The target is endonuclease YncB (thermonuclease family) from Alphaproteobacteria.

Target sequence: MAAHARRNGPHLFKGKCWVIDGDTIVIDSVHIRLAGIDAPELDHPWGLKAKWAMVALCKGQIVTAKVSGELSHDRVVAVCTLPDGRDLAEELVKQGLALDWAAFSGGRYACHEPDGVRKRLWRAAGRQKADARRLH

Starting nanobody, numbered sequentially along the chain: QVQLQESGGGLVQAGGSLRLSCAASGRTDSTNAMAWFRQTPGKEREFVAAIVWSSDFTLYADSVKGRLTISRGNAKNTVSLQMNVLKPDDTAVYYCAAMRLLNLRRVDYWGQGTQVTVSS

The predicted pose of the binder on its target:
């Protein structure tokens, strides 16, 4: 299912951030999937660390969401930034707590992945390999 | 406990317009988003449009491509769906939905539905 923001409304919105997990947040009652990355689920060994890192990034901050117009698992997909311009997805990838998902990002965050992160976050890496096989 | 009542459905010729309305009543203070879905026989309900009360942020399915517009209604706790340039493929039961958060997997309340029929 695909969707887009309304033509005459903001493609951007902002507010305080409530964190669900490492790649999922809530801003202004909108459940948002962070664009272009894949973070470990909460039941994975690194899932809580990814969540806590996102909480730390968002604490005390007004986060800006730029909506892409597509849904991921019936959630709005957005690029989310801090007031200083930092990209939340990029910051999690730099910390080794999320992986770039090239099929959706075009490789945008790949250069930020630390060595060995794909072995550490093996469940997320496995999901991407499965998706790549289906696309062949 | 929230009750949703749709109105405005009916029969319309292709190319015509229709305006649906949905009124929410009961404990509406925690329902932060409203949406429209539609369903044809034998298919799952399909998302059409949503609006968030606090910001007027709106979201549309690609299938409606600017022909359908969700907006606040004139009355409190009311949303409308303006449907223009209607096609036979738009024939469906249209359901109003209310959600605590805008998340299409977690609709908290459904209306009874209103039939829209678009004749050839």

All structures and binding effects here were predicted from modelled interfaces, and none was measured.

The first round tried p.Leu104Tyr in CDR3, and the predicted verdict was destabilizing for binding. Leu104 had rested against target Asp74 and shared a main-chain hydrogen bond with it. With tyrosine, no reliable placement of the binder emerged, perhaps because the ring was too large for the site.

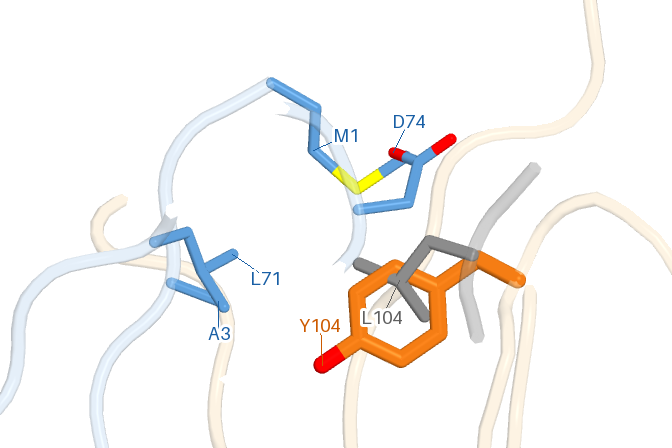
The p.Leu104Tyr swap, with the old side chain gray, the new one orange and target residues, including Leu71 and Asp74, blue. The close-ups each come from a single predicted structure, whose polar contacts are dashed; the text goes by what most predictions agree on, which may be fewer bonds.

Predicted affinity after p.Leu102Arg was greatly reduced. In CDR3, Leu102 had paired its backbone with target Ser29 and His31 while lying against Val30 between them. Arginine left the binding mode uncertain, plausibly because it brought a charge to a hydrophobic contact at the edge of a strand.

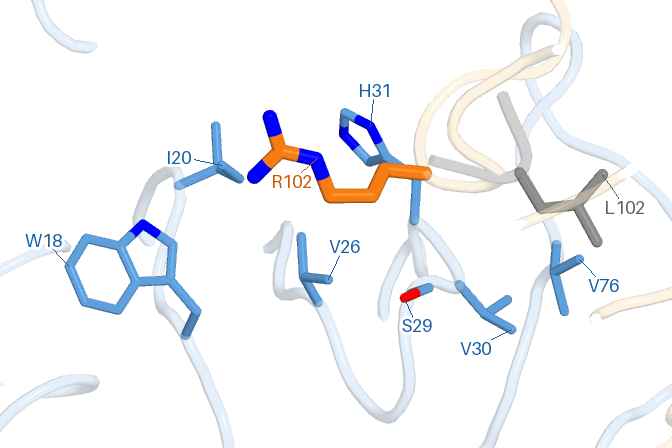
The p.Leu102Arg variant laid onto the earlier pose, with target residues including Ser29, Val30 and His31.

With p.Ala33Val in CDR1, the prediction was that binding would improve. Alanine had made no steady contact, and valine only grazed target Ser29. However, binder Asn32 gained a hydrogen bond to that serine, and binder Leu68 a backbone hydrogen bond to target Arg6, so the valine may have helped indirectly by steadying its loop. This became the working design.

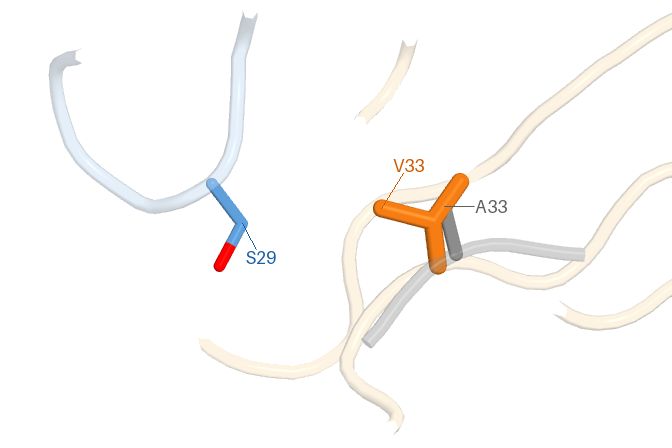
The p.Ala33Val swap beside target Ser29.

The next swap, p.Leu101Val in CDR3, was computed to be neutral for binding and was not kept. Leucine had touched target Val26 and Ser29, whereas valine touched Ser29 and His31. Binder Tyr60 and Leu68 also lost contacts with target Arg6, at no evident net cost.

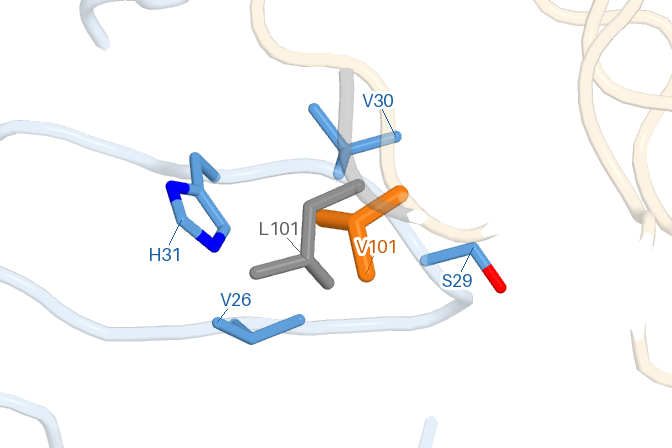
The p.Leu101Val swap with target Val26, Ser29, Val30 and His31.

Expected affinity after p.Leu104Thr was essentially unchanged, and leucine stayed. Threonine kept the main-chain hydrogen bond to target Asp74 but no longer packed against it. Binder Asn103 stopped leaning on target His31, and the same Arg6 contacts disappeared. At this stage, the backbone bond seemed to matter more than leucine's bulk.

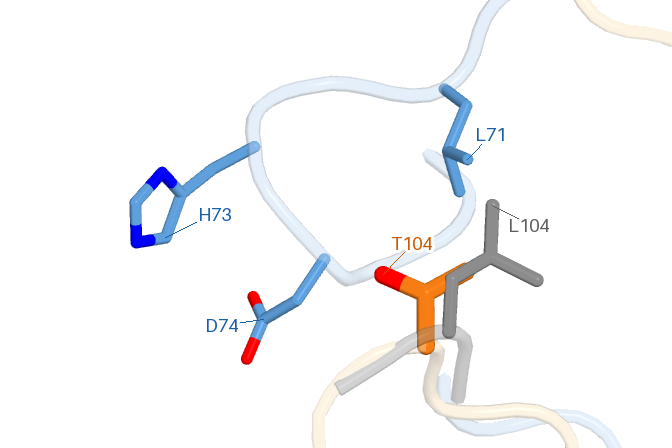
The p.Leu104Thr swap with target Leu71, His73 and Asp74.

When p.Leu104Tyr was tried again, now alongside Val33, the prediction was that binding would be compromised. The ring lay against target Leu71 and Asp74, but the main-chain bond was gone, and the binder shifted, bringing its Asp62 near target Glu70. Contacts with target Arg6 went too, but neutral swaps had also lost those, so the missing bond and the neighbouring negative charges were likelier causes.

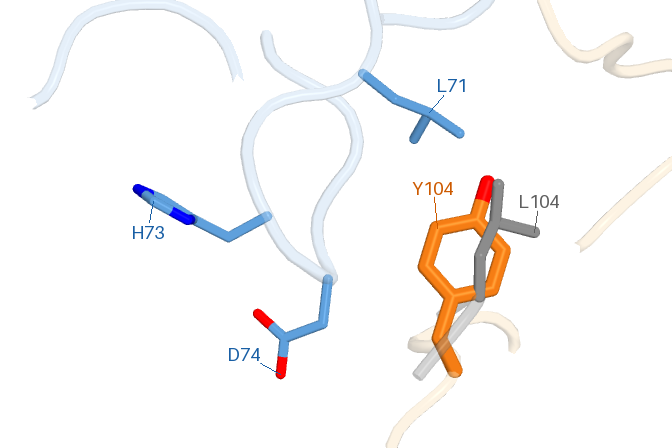
The p.Leu104Tyr swap with target Leu71, His73 and Asp74.

For p.Phe57Leu in CDR2, the predicted verdict was strongly stabilizing. Phenylalanine had contacted target His11, Phe13 and Val67; leucine kept Phe13 and reached Asp28 as the binder resettled. Binder Phe47 now met target Leu71, binder Val52 met target Ser29, and binder Thr58 hydrogen-bonded to target Arg6. In exchange, the binder gave up Asn32's packing against Ser29 and the hydrogen bonds from its Ser54 and Leu68. The smaller side chain probably allowed a better overall fit, and it joined Val33 in the working design.

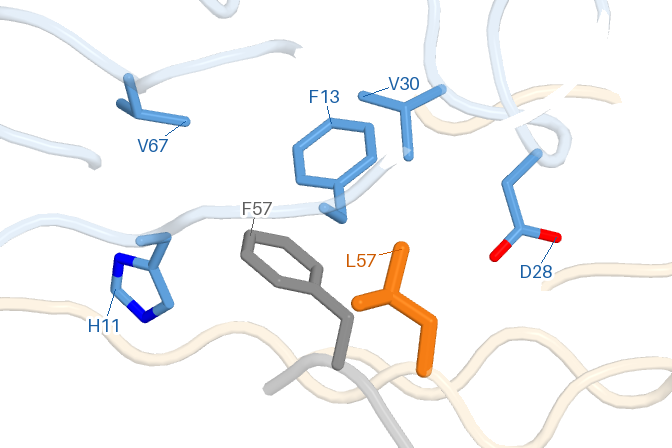
The p.Phe57Leu swap with target His11, Phe13, Asp28, Val30 and Val67.

Modelled affinity after p.Leu59Val fell sharply. In CDR2, Leu59 had nestled against target His11, Phe13 and Val30, while valine merely brushed Ala5. The binder moved, regaining the bond from its Ser54 to target Asp28 but losing the contacts just acquired by its Val52, Leu57 and Thr58. Valine was apparently too short for this largely hydrophobic patch.

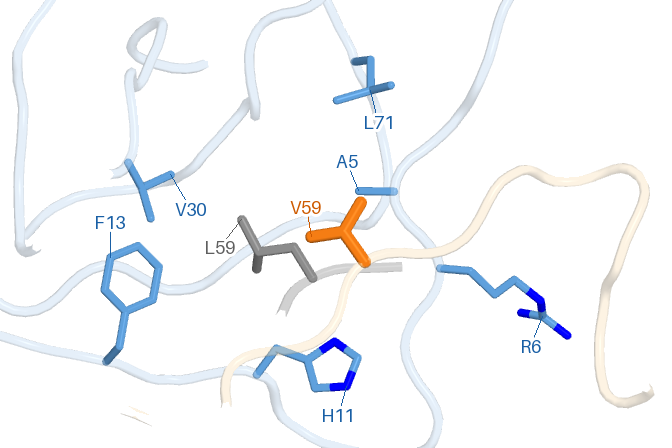
The p.Leu59Val swap with target residues including Ala5, His11, Phe13 and Val30.

With p.Leu102Lys, binding was expected to be severely compromised. Leucine's backbone pairing with target Ser29 and His31, and its contact with Val30, gave way to an ill-defined complex. Like arginine, lysine suggested that a long, positive side chain did not suit this spot.

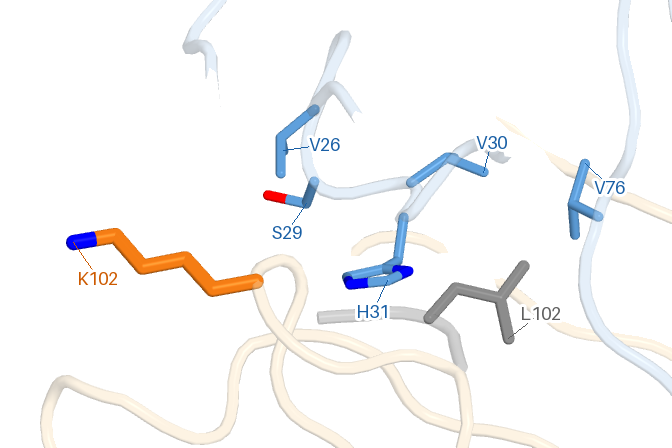
The p.Leu102Lys variant laid onto the earlier pose, with target residues including Ser29, Val30 and His31.

The round testing p.Ser55Ala in CDR2 was computed as strongly destabilizing. Serine had hydrogen-bonded to target Asp28, and with alanine the binder could not be placed reliably. Since only a hydroxyl was removed, that bond looked important.

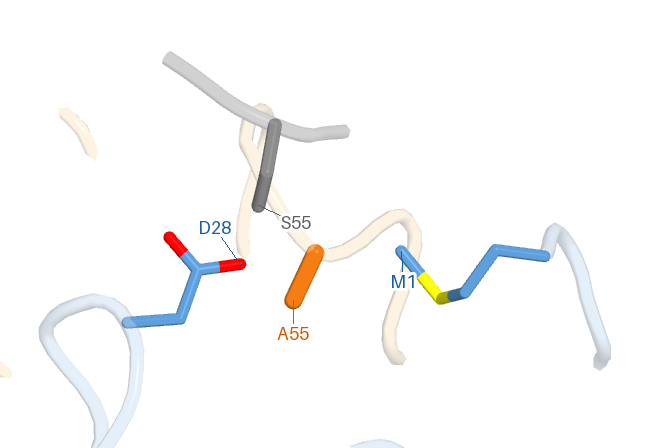
The p.Ser55Ala swap with target Met1 and Asp28.

Predicted affinity after p.Ser55Tyr was also greatly reduced, again without a dependable binding mode. Tyrosine has a hydroxyl, but presumably held it too far from the backbone to reproduce serine's bond to target Asp28.

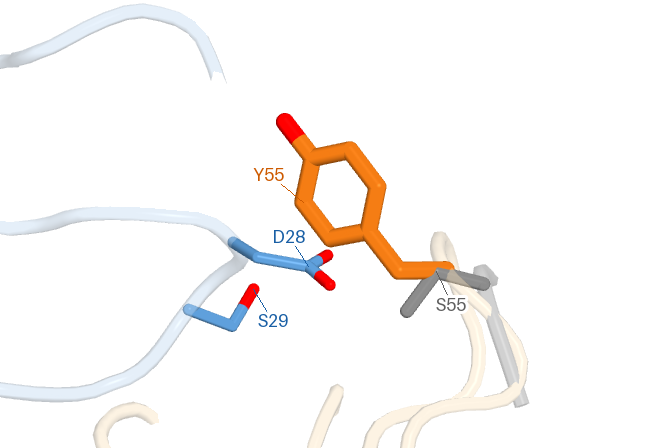
The p.Ser55Tyr variant laid onto the earlier pose, with target Asp28 and Ser29.

With p.Leu59Tyr, the prediction was that binding would suffer badly. No clear arrangement replaced leucine's fit against target His11, Phe13 and Val30. Together with the valine result, this suggested a site sensitive to size and shape, where a larger, more polar ring fitted poorly too.

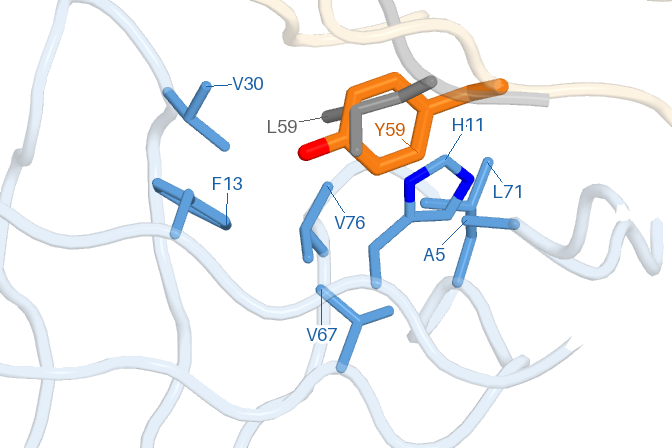
The p.Leu59Tyr swap with target residues including His11, Phe13 and Val30.

For p.Thr58Trp in CDR2, the computed verdict was strongly destabilizing. Threonine had hydrogen-bonded to target Arg6 through both backbone and side chain. Tryptophan left the binder's position unresolved, so the contacts could not separate lost bonds from added bulk.

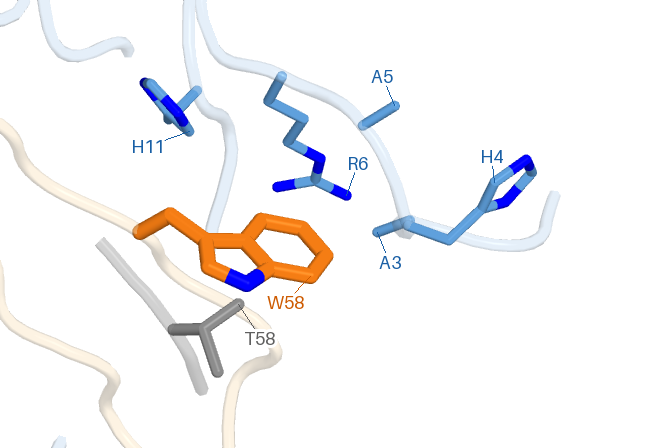
The p.Thr58Trp swap with target residues including Arg6 and His11.

Expected affinity after p.Thr58Leu was about the same, and threonine was retained. Leucine gave up the bonds to target Arg6 and only skimmed His11, while binder Lys65 reached target Asn8 and binder Val52 left target Ser29. The Arg6 bonds thus seemed dispensable, pointing to size as tryptophan's problem.

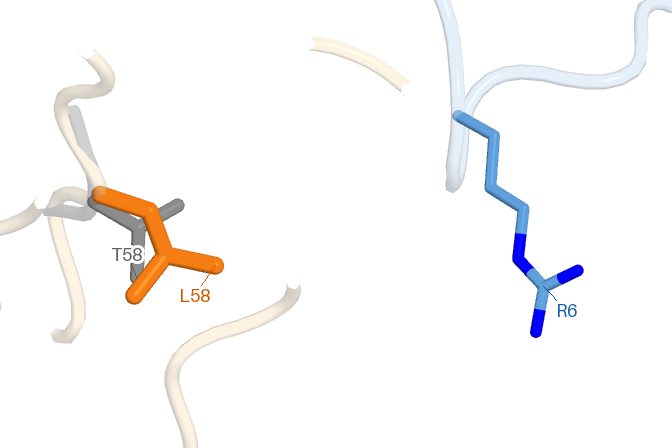
The p.Thr58Leu swap with target Arg6.

With p.Arg105Tyr in CDR3, binding was predicted to be heavily compromised. Arginine had lain along target Asp74 and Arg75, despite the latter's like charge. Tyrosine touched target His73 and Asp74 and even hydrogen-bonded to the aspartate, but the binder shifted, parting its Leu104 from target Leu71 and losing a bond from its Thr58 to target Arg6. The new bond apparently could not offset the altered seating or the loss of positive charge beside Asp74.

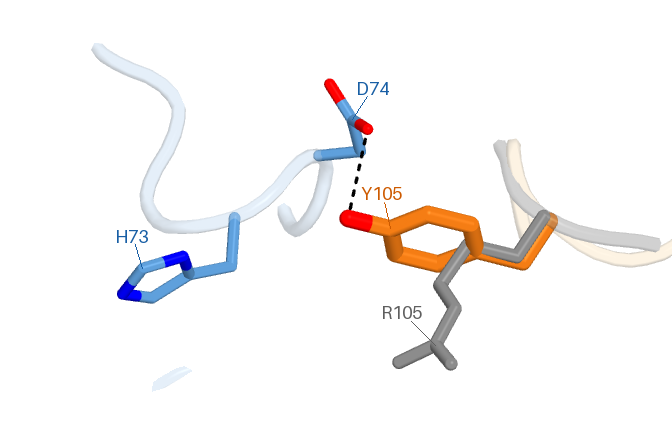
The p.Arg105Tyr swap, with the old binder laid onto the new pose beside target His73 and Asp74.

The swap p.Asn103Glu in CDR3 was computed to be stabilizing and entered the working design. Both side chains rested on target His31, and binder Thr58 lost a hydrogen bond to target Arg6, so the contacts did not explain the gain. A carboxylate might suit the neighbouring histidine, but that remained a guess.

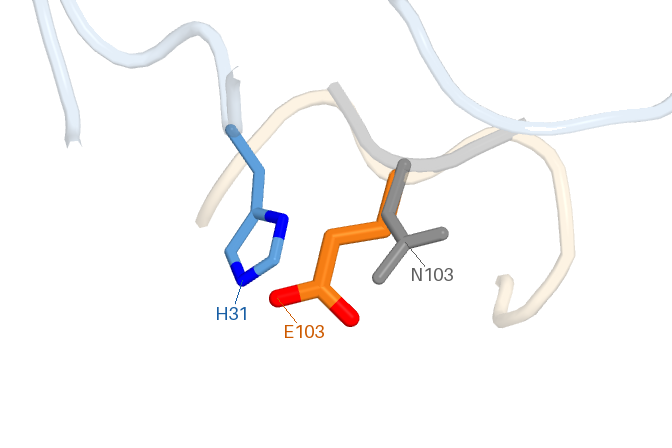
The p.Asn103Glu swap beside target His31.

Modelled affinity after p.Arg105Glu dropped steeply. Glutamate still touched target Asp74 but left Arg75, while binder Phe47 lost its contacts with target Ser72 and binder Tyr60 its backbone bond to target His11. Reversing the charge might have seemed attractive near Arg75, but it set one acid beside another. As with tyrosine, the site appeared to prefer arginine's reach and charge.

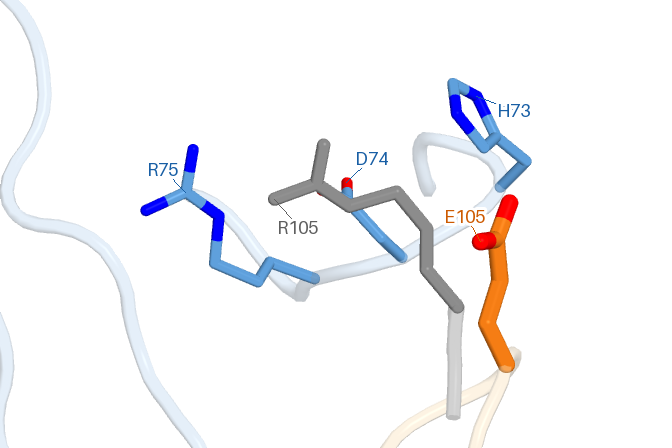
The p.Arg105Glu swap with target His73, Asp74 and Arg75.

The best design overall carried p.Ala33Val+p.Phe57Leu+p.Asn103Glu. Its interface was modelled with confidence, and it was predicted to bind far better than the starting nanobody.

Final sequence: QVQLQESGGGLVQAGGSLRLSCAASGRTDSTNVMAWFRQTPGKEREFVAAIVWSSDLTLYADSVKGRLTISRGNAKNTVSLQMNVLKPDDTAVYYCAAMRLLELRRVDYWGQGTQVTVSS

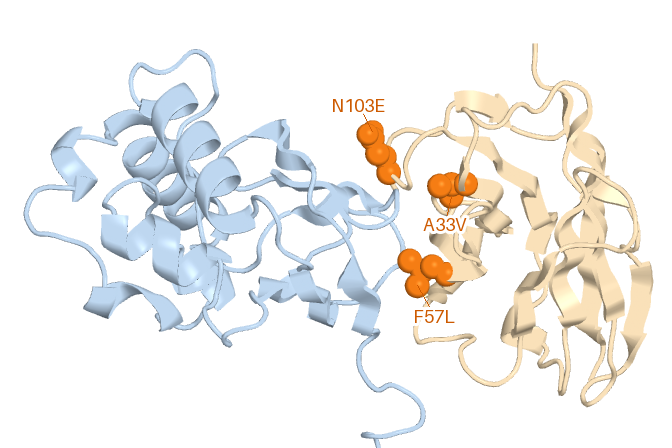
The whole final complex, with the target pale blue, the binder pale orange and the side chains that differ from the start as orange spheres.

Taken together, the predictions favored a binder that held this target mainly through CDR2 and CDR3. In CDR2, that meant a small hydroxyl at 55 for target Asp28, leucine rather than phenylalanine at 57, and leucine at 59 against target His11, Phe13 and Val30. In CDR3, it meant hydrophobic Leu102 with its backbone paired to target Ser29 and His31, glutamate at 103 on that histidine, and arginine at 105 beside target Asp74. Valine at binder position 33 helped, while positions 58, 101 and 104 each tolerated a modest replacement when tested. The predictions argued against positive charge at 102, losing serine at 55 or arginine at 105, shortening Leu59, and placing large aromatic rings at 55, 58, 59 or 104.